Substitutions in a minibinder against a DUF7673 protein

The target was a DUF7673 domain-containing protein from Pseudomonadota.

Target sequence: MRPDQMTATERAALERLLEHARGDTHQSRRVADFLLAWWNAGACGAYDLTTGWAVDEAIAEDLCVVFRLATRANSYPDTLGYGPQFEAVVRSWRPELVKEH

Starting binder: GPSGDSPPDRRFARQHLLQDERFARFIMRQEGLSPARKVKRLRRAQSRLERRLGAGSRAARIFARVVRSLERELAS

This is the structural model for those sequences.
């Protein structure tokens, strides 16, 4: 999937989730876990669906939109133009992949 | 042939190979990781791909060659 094949609704939902993942709350972590399972489930962990019970409803709605996007995209976030933004989420929430302790 | 090699199966294998190649490039760019740590991450990714697709699969063999090449680069 190319960036121009993403709908405005999908783009807005993904960008809202990326902004939530920049936060430092428990919900920020749950959103980051979702995004990083798409980025690389092997390196970052698979997504636990039950964490969706512990986010605001607007976030849960955006998770559903982006799940459908990821399924139909047959590609990773960097091919949609979001490589740097997802790598920022990796640095914040999986620091062990970026630096030694 | 199509037996056991359906379009979804081929896409799955291709996408996982592409992701692991992308992950390998990401790891190589990390200035905060020692060469030894980079090798460890690359080998873990290789092992995961082999378990997922089989070590004899085309995708796993291609990635194994990528990892060996990167290991030589890190050793130089």
């Amino acid at each position: 999937m190319r960036p121009d094949q993403m709908t405005a609704t999908e783009r807005a939902a993904l960008e809202r989730l990326l902004e939530h993942a920049r936060g430092d709350t428990h919900q920020s972590r749950r959103v980051a876990d979702f995004l990083l399972a798409w980025w690389n489930a092997g390196a970052c962990g698979a997504y636990d669906l039950t964490t969706g019970w512990a986010v605001d409803e607007a976030i849960a709605e955006d998770l559903c939109v982006v799940f459908r996007l990821a399924t139909r995209a047959n590609s990773y976030p960097d091919t949609l133009g979001y490589g740097p933004q997802f790598e920022a989420v990796v640095r914040s929430w999986r620091p062990e992949l970026v630096k030694e302790h | 042939g199509p037996s056991g090699d359906s379009p979804p199966d081929r896409r799955f294998a291709r996408q996982h190979l592409l992701q692991d190649e992308r992950f390998a490039r990401f790891i190589m760019r990390q200035e905060g990781l020692s060469p030894a740590r980079k090798v460890k991450r690359l080998r873990r990714a290789q092992s995961r791909l082999e378990r997922r697709l089989g070590a004899g699969s085309r995708a796993a063999r291609i990635f194994a060659r990528v990892v060996r090449s990167l290991e030589r680069e890190l050793a130089s």

All structures and outcomes here were computed, and none was confirmed by experiment.

Trial 1. F23D and S34H changed the starting binder's Phe23, which lay against the target's Trp39, Ala43 and Leu97, and Ser34, which hydrogen-bonded to target Glu100. Predicted binding showed a large loss. Asp23 hydrogen-bonded to target Asn40 but gave up the ring's packing, and His34 kept only the backbone bond. A carboxylate probably suited this nonpolar patch poorly.

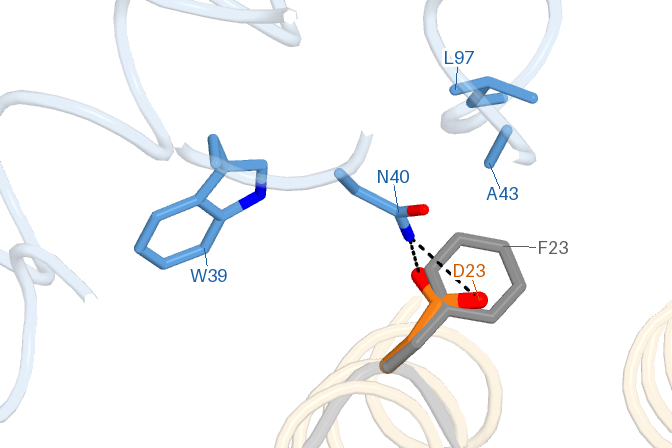
F23D, old side chain gray and new orange, with target Trp39, Asn40, Ala43 and Leu97 in blue. Dashes in these pictures mark polar contacts in a single prediction; only those that persist from model to model count as bonds in the text.

Trial 2. Q19N, F26A and L33R came together. Binder Gln19 had hydrogen-bonded to the target's Trp39 backbone, Phe26 had touched target Trp39, Glu87 and Val90, and Leu33 target residues Leu97 to Lys99. It seemed that they left predicted affinity far lower. No reliable pose emerged, perhaps because two hydrophobic anchors went at once.

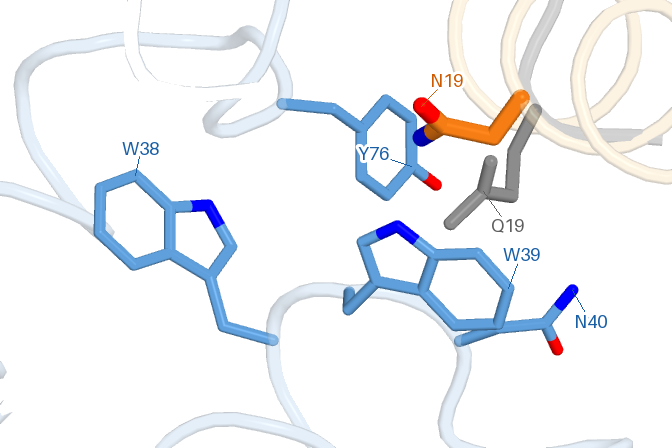
Q19N overlaid on the earlier pose, near target Trp39, Asn40 and Tyr76.

Trial 3. P8Q and R22K replaced the binder's Pro8, which had no steady contact, and Arg22, which formed a salt bridge with target Asp78. The prediction flagged a possible affinity gain. Gln8 made no lasting contact and Lys22 touched Asp78 without the bridge, so the contacts did not explain it. This variant became the incumbent, the best design so far.

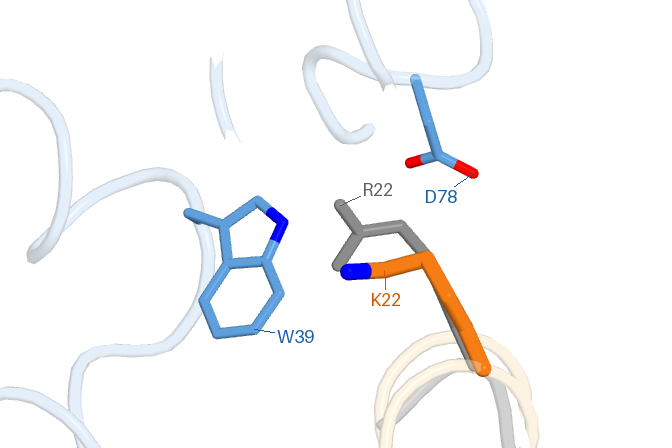
R22K beside target Trp39 and Asp78.

Trial 4. F12Q, K22R and R48F followed. Binder Phe12 had no stable partner, Lys22 touched target Asp78, and Arg48 lay against target Gly42 and Ala43, hydrogen-bonding to the Gly42 backbone. With these applied, modelled binding strengthened. Gln12 stayed free, Arg22 touched Asp78, and Phe48 rested on Gly42. Glycine leaves backbone exposed, which may suit a flat ring, though no substitution was isolated. All three entered the incumbent.

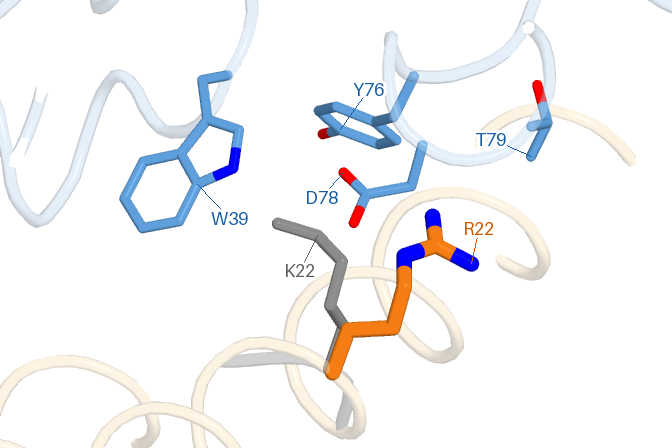
K22R among target Tyr76, Asp78 and Thr79.

Trial 5. Q15A, L42I and F48D altered the binder's Gln15, which lay along target Asn74, Ser75 and Tyr76, Leu42, which had no steady contact, and Phe48, on target Gly42. I called the set a heavy loser for predicted binding. Ala15 only grazed Tyr76, Asp48 hardly reached Gly42, and Ile42 gained nothing. Trading the ring for a small charged group was one plausible cause.

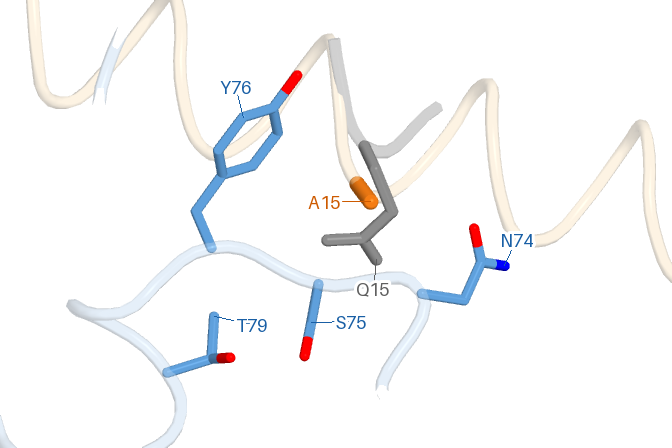
Q15A near target Asn74, Ser75 and Tyr76.

Trial 6. R11E and E73R reversed the charges of binder Arg11, which brushed target Asn74, and Glu73, which had no regular partner. My read of the prediction was probably no real difference. Glu11 still only brushed Asn74 and Arg73 found no partner, suggesting that both positions were peripheral. Neither substitution was kept.

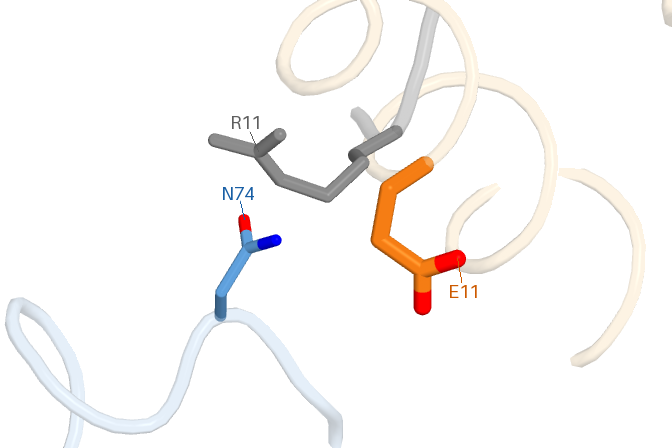
R11E beside target Asn74.

Trial 7. R11L, F26S and R52K changed binder Arg11 and Arg52, which grazed target Asn74 and target Ala41 and Tyr76 respectively, and Phe26, which sat on target Trp39, Glu87 and Val90. Computed binding fell far below the incumbent's. The complex could not be placed with confidence. Phe26 was the likeliest loss, since serine cannot cover a broad nonpolar surface.

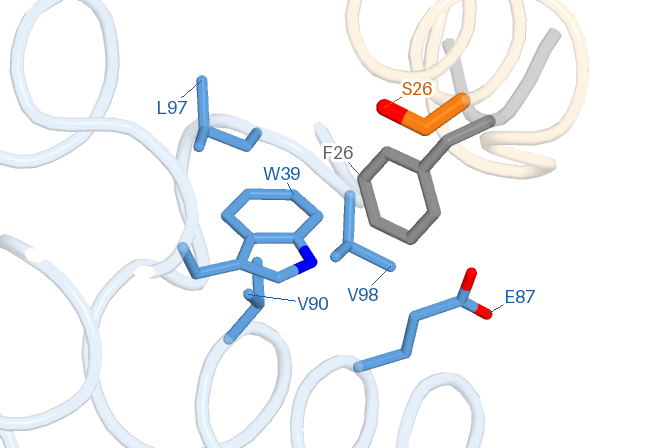
F26S overlaid on the earlier pose, near target Trp39, Glu87 and Val90.

Trial 8. H16K and R22T replaced binder His16, hydrogen-bonded to target Tyr76, and Arg22, resting against target Asp78. The pair appeared to leave predicted affinity much lower. Lys16 and Thr22 scarcely touched those partners, and small gains nearby did not compensate. Threonine probably lacked the reach and positive charge that arginine and lysine had offered the aspartate.

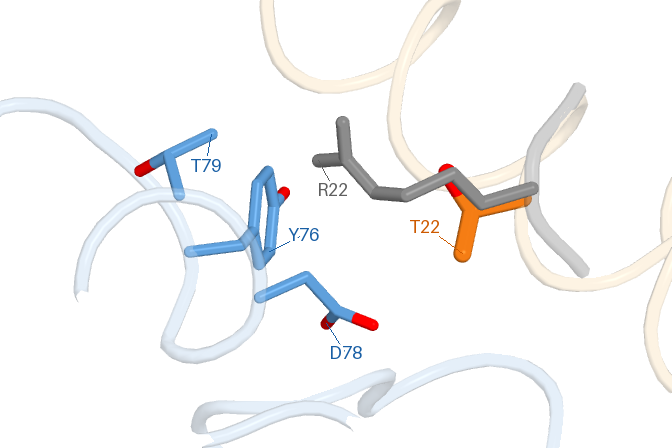
R22T near target Tyr76, Asp78 and Thr79.

Trial 9. F23Y, F26L and R29I altered binder Phe23, on target Trp39 and Ala43, Phe26, on target Trp39, Glu87 and Val90, and Arg29, salt-bridged to Glu87. The prediction flagged a large affinity loss. No dependable pose resulted. An added hydroxyl, a missing ring or a lost charge pair could each have contributed.

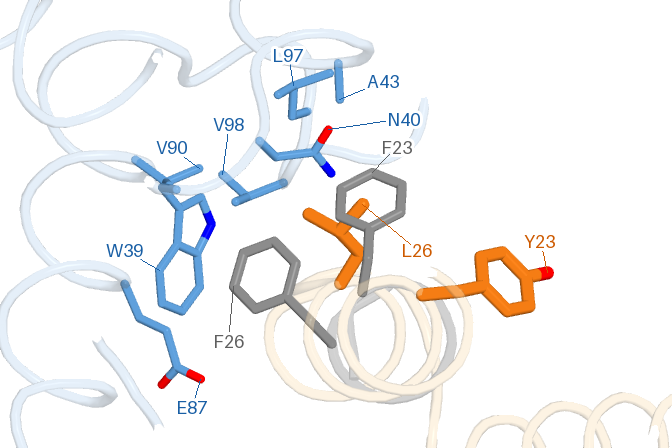
F23Y and F26L near target Trp39, Ala43, Glu87 and Val90.

Trial 10. Q15N, Q19L and F48H changed binder Gln15, along target Asn74 to Tyr76, Gln19, bonded to the target's Trp39 backbone, and Phe48, on target Gly42. Once they were applied, modelled binding weakened. Asn15 hydrogen-bonded to target Asn74 and Tyr76, but Leu19 merely leaned on target Asn40 and Tyr76, His48 lost steady contact, and binder His16 lost its Tyr76 bond. Those losses apparently outweighed the new bonds.

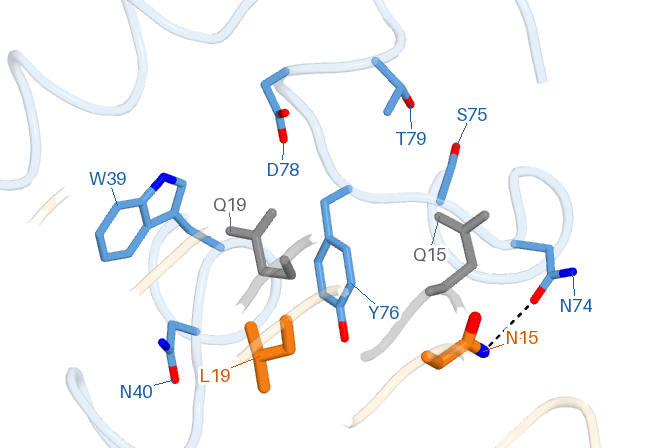
Q15N and Q19L near target Trp39, Asn40, Asn74 and Tyr76.

Trial 11. F23M, Q30D and L33R replaced binder Phe23, on target Trp39 and Ala43, Gln30, on target Val98, and Leu33, along target Leu97 to Lys99. I judged the set a severe loser for predicted binding. Its pose was uncertain. Two new charges faced a largely hydrophobic stretch, and flexible methionine may have replaced the ring poorly.

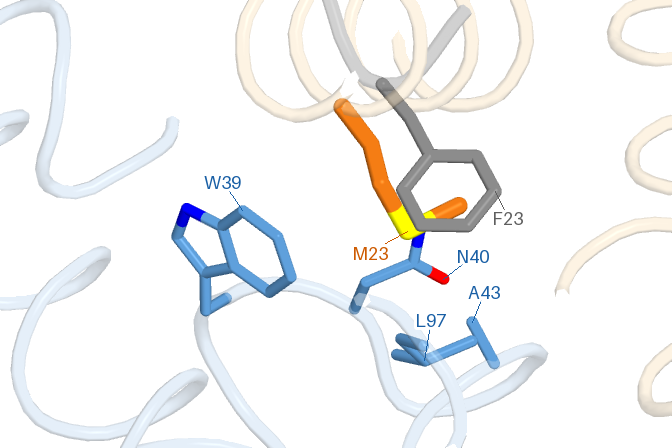
F23M near target Trp39, Ala43 and Leu97.

Trial 12. Q19H, R22F and F26N altered one face of the binder's first helix, where Gln19 bonded to the target's Trp39 backbone, Arg22 touched target Asp78, and Phe26 covered target Trp39, Glu87 and Val90. I read the prediction as probably a large affinity loss. No trustworthy pose appeared. The chemistry looked mismatched, with a ring facing an acid and an amide facing nonpolar surface.

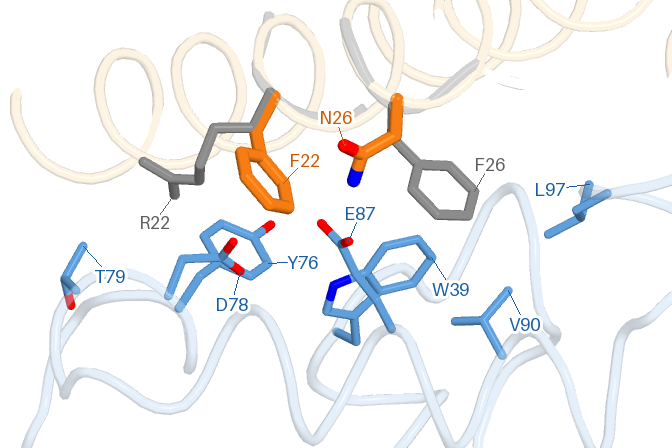
F26N and R22F overlaid on the earlier pose, near target Trp39, Asp78 and Val90.

Trial 13. R11E, Q15A and D20S changed binder Arg11 and Asp20, which grazed target Asn74 and Asn40 respectively, and Gln15, which lay along target Asn74 to Tyr76. Computed binding showed a gain over the incumbent. Ala15 made only faint contacts and Ser20 no steady ones, but binder Glu11 and Gln12 settled against Asn74, Gln12 adding a hydrogen bond, and His16 against Tyr76. Alanine may have made room for these neighbors, although it had not rescued trial 5. This became the incumbent.

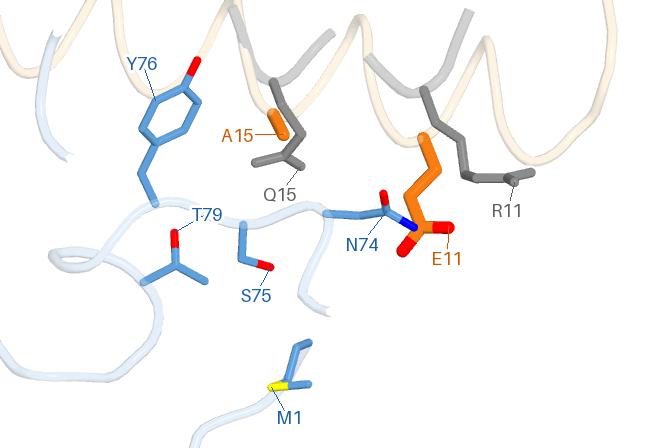
Q15A and R11E near target Asn74, Ser75 and Tyr76.

Trial 14. R22D, F23V and L33F replaced binder Arg22, touching target Asp78 and now hydrogen-bonded to target Thr79, Phe23, on target Trp39 and Ala43, and Leu33, along target Leu97 to Lys99. They seemed to leave predicted affinity far lower. Without a reliable pose, causes were conjectural: Asp22 could repel Asp78, valine could underfill its site, and Phe33 could crowd the loop.

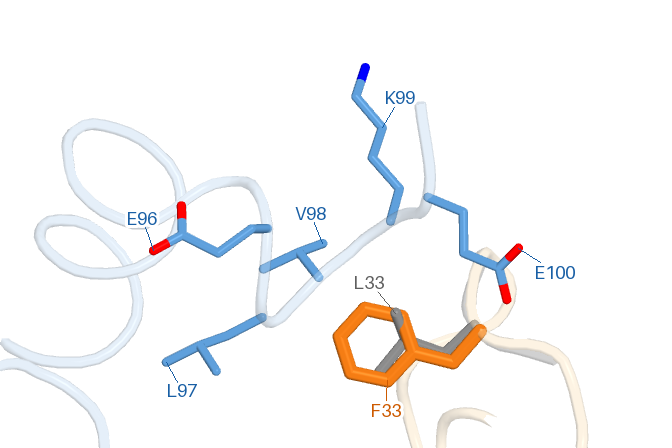
L33F overlaid on the earlier pose, near target Leu97, Val98 and Lys99.

Trial 15. E11D, Q19I and Q30A changed binder Glu11, on target Asn74, Gln19, bonded to the target's Trp39 backbone, and Gln30, on target Val98. The prediction flagged a steep affinity loss. Asp11 lost its contact, Ala30 still touched Val98, and Ile19 touched only target Tyr76. Binder Arg22 took up a bond to Trp39 and bridged to target Asp78, but lost its bond to target Thr79. As in trial 10, removing the Gln19 amide was a plausible cost.

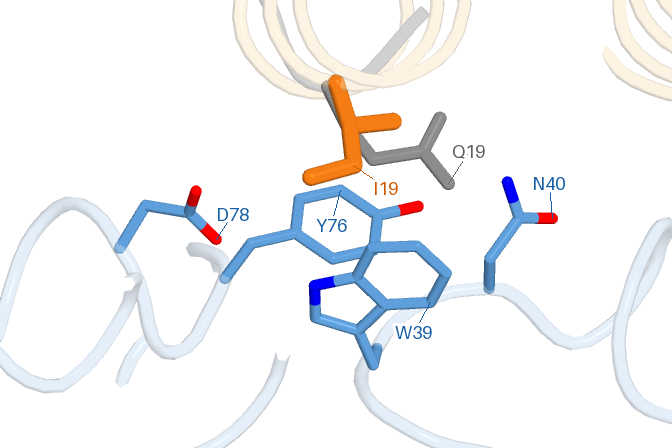
Q19I among target Trp39, Asn40, Tyr76 and Asp78.

Trial 16. F23L and R37N altered binder Phe23, on target Trp39 and Ala43, and Arg37, against target Glu100. With both applied, modelled binding weakened. Leu23 kept both partners and Asn37 added a hydrogen bond to Glu100, so the contacts gave no clear explanation. A smaller hydrophobic surface or the missing positive charge may have mattered.

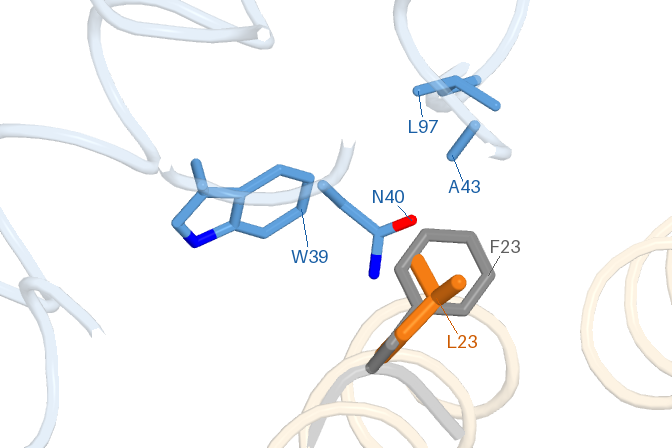
F23L near target Trp39, Ala43 and Leu97.

The best design came from trial 13 and carried P8Q, R11E, F12Q, Q15A, D20S and R48F. Its interface was confidently modelled, and its predicted binding was far better than the start's.

Final binder: GPSGDSPQDREQARAHLLQSERFARFIMRQEGLSPARKVKRLRRAQSFLERRLGAGSRAARIFARVVRSLERELAS

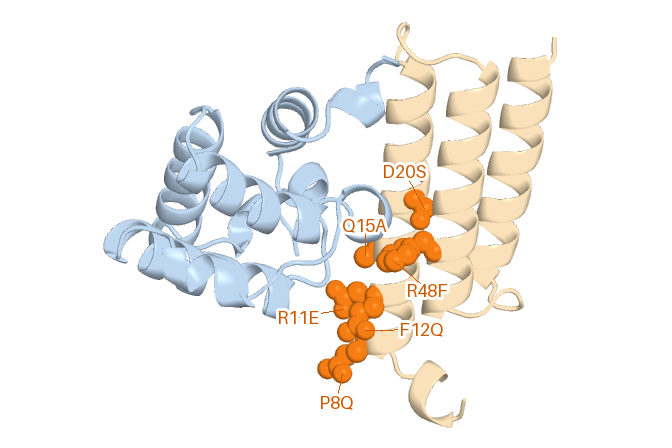
The final complex, target pale blue and binder pale orange, with side chains differing from the start as orange spheres.

Because substitutions always came in groups, the lessons remained inferences. The predictions favored a hydrophobic center, with binder Phe23 and Phe26 around target Trp39, Leu33 along target Leu97 to Lys99, and Phe48 over target Gly42. Around it they favored Gln19 bonding to the Trp39 backbone, a long cation at binder position 22 near target Asp78, and Arg29 paired with target Glu87. Binder Ser34 and Arg37 met target Glu100, while polar Glu11, Gln12, His16 and Arg52 engaged target Asn74 and Tyr76, with room for a small residue at binder position 15. The predictions argued against shrinking or charging the hydrophobic anchors, removing the Gln19 amide, or placing short or acidic side chains opposite Asp78.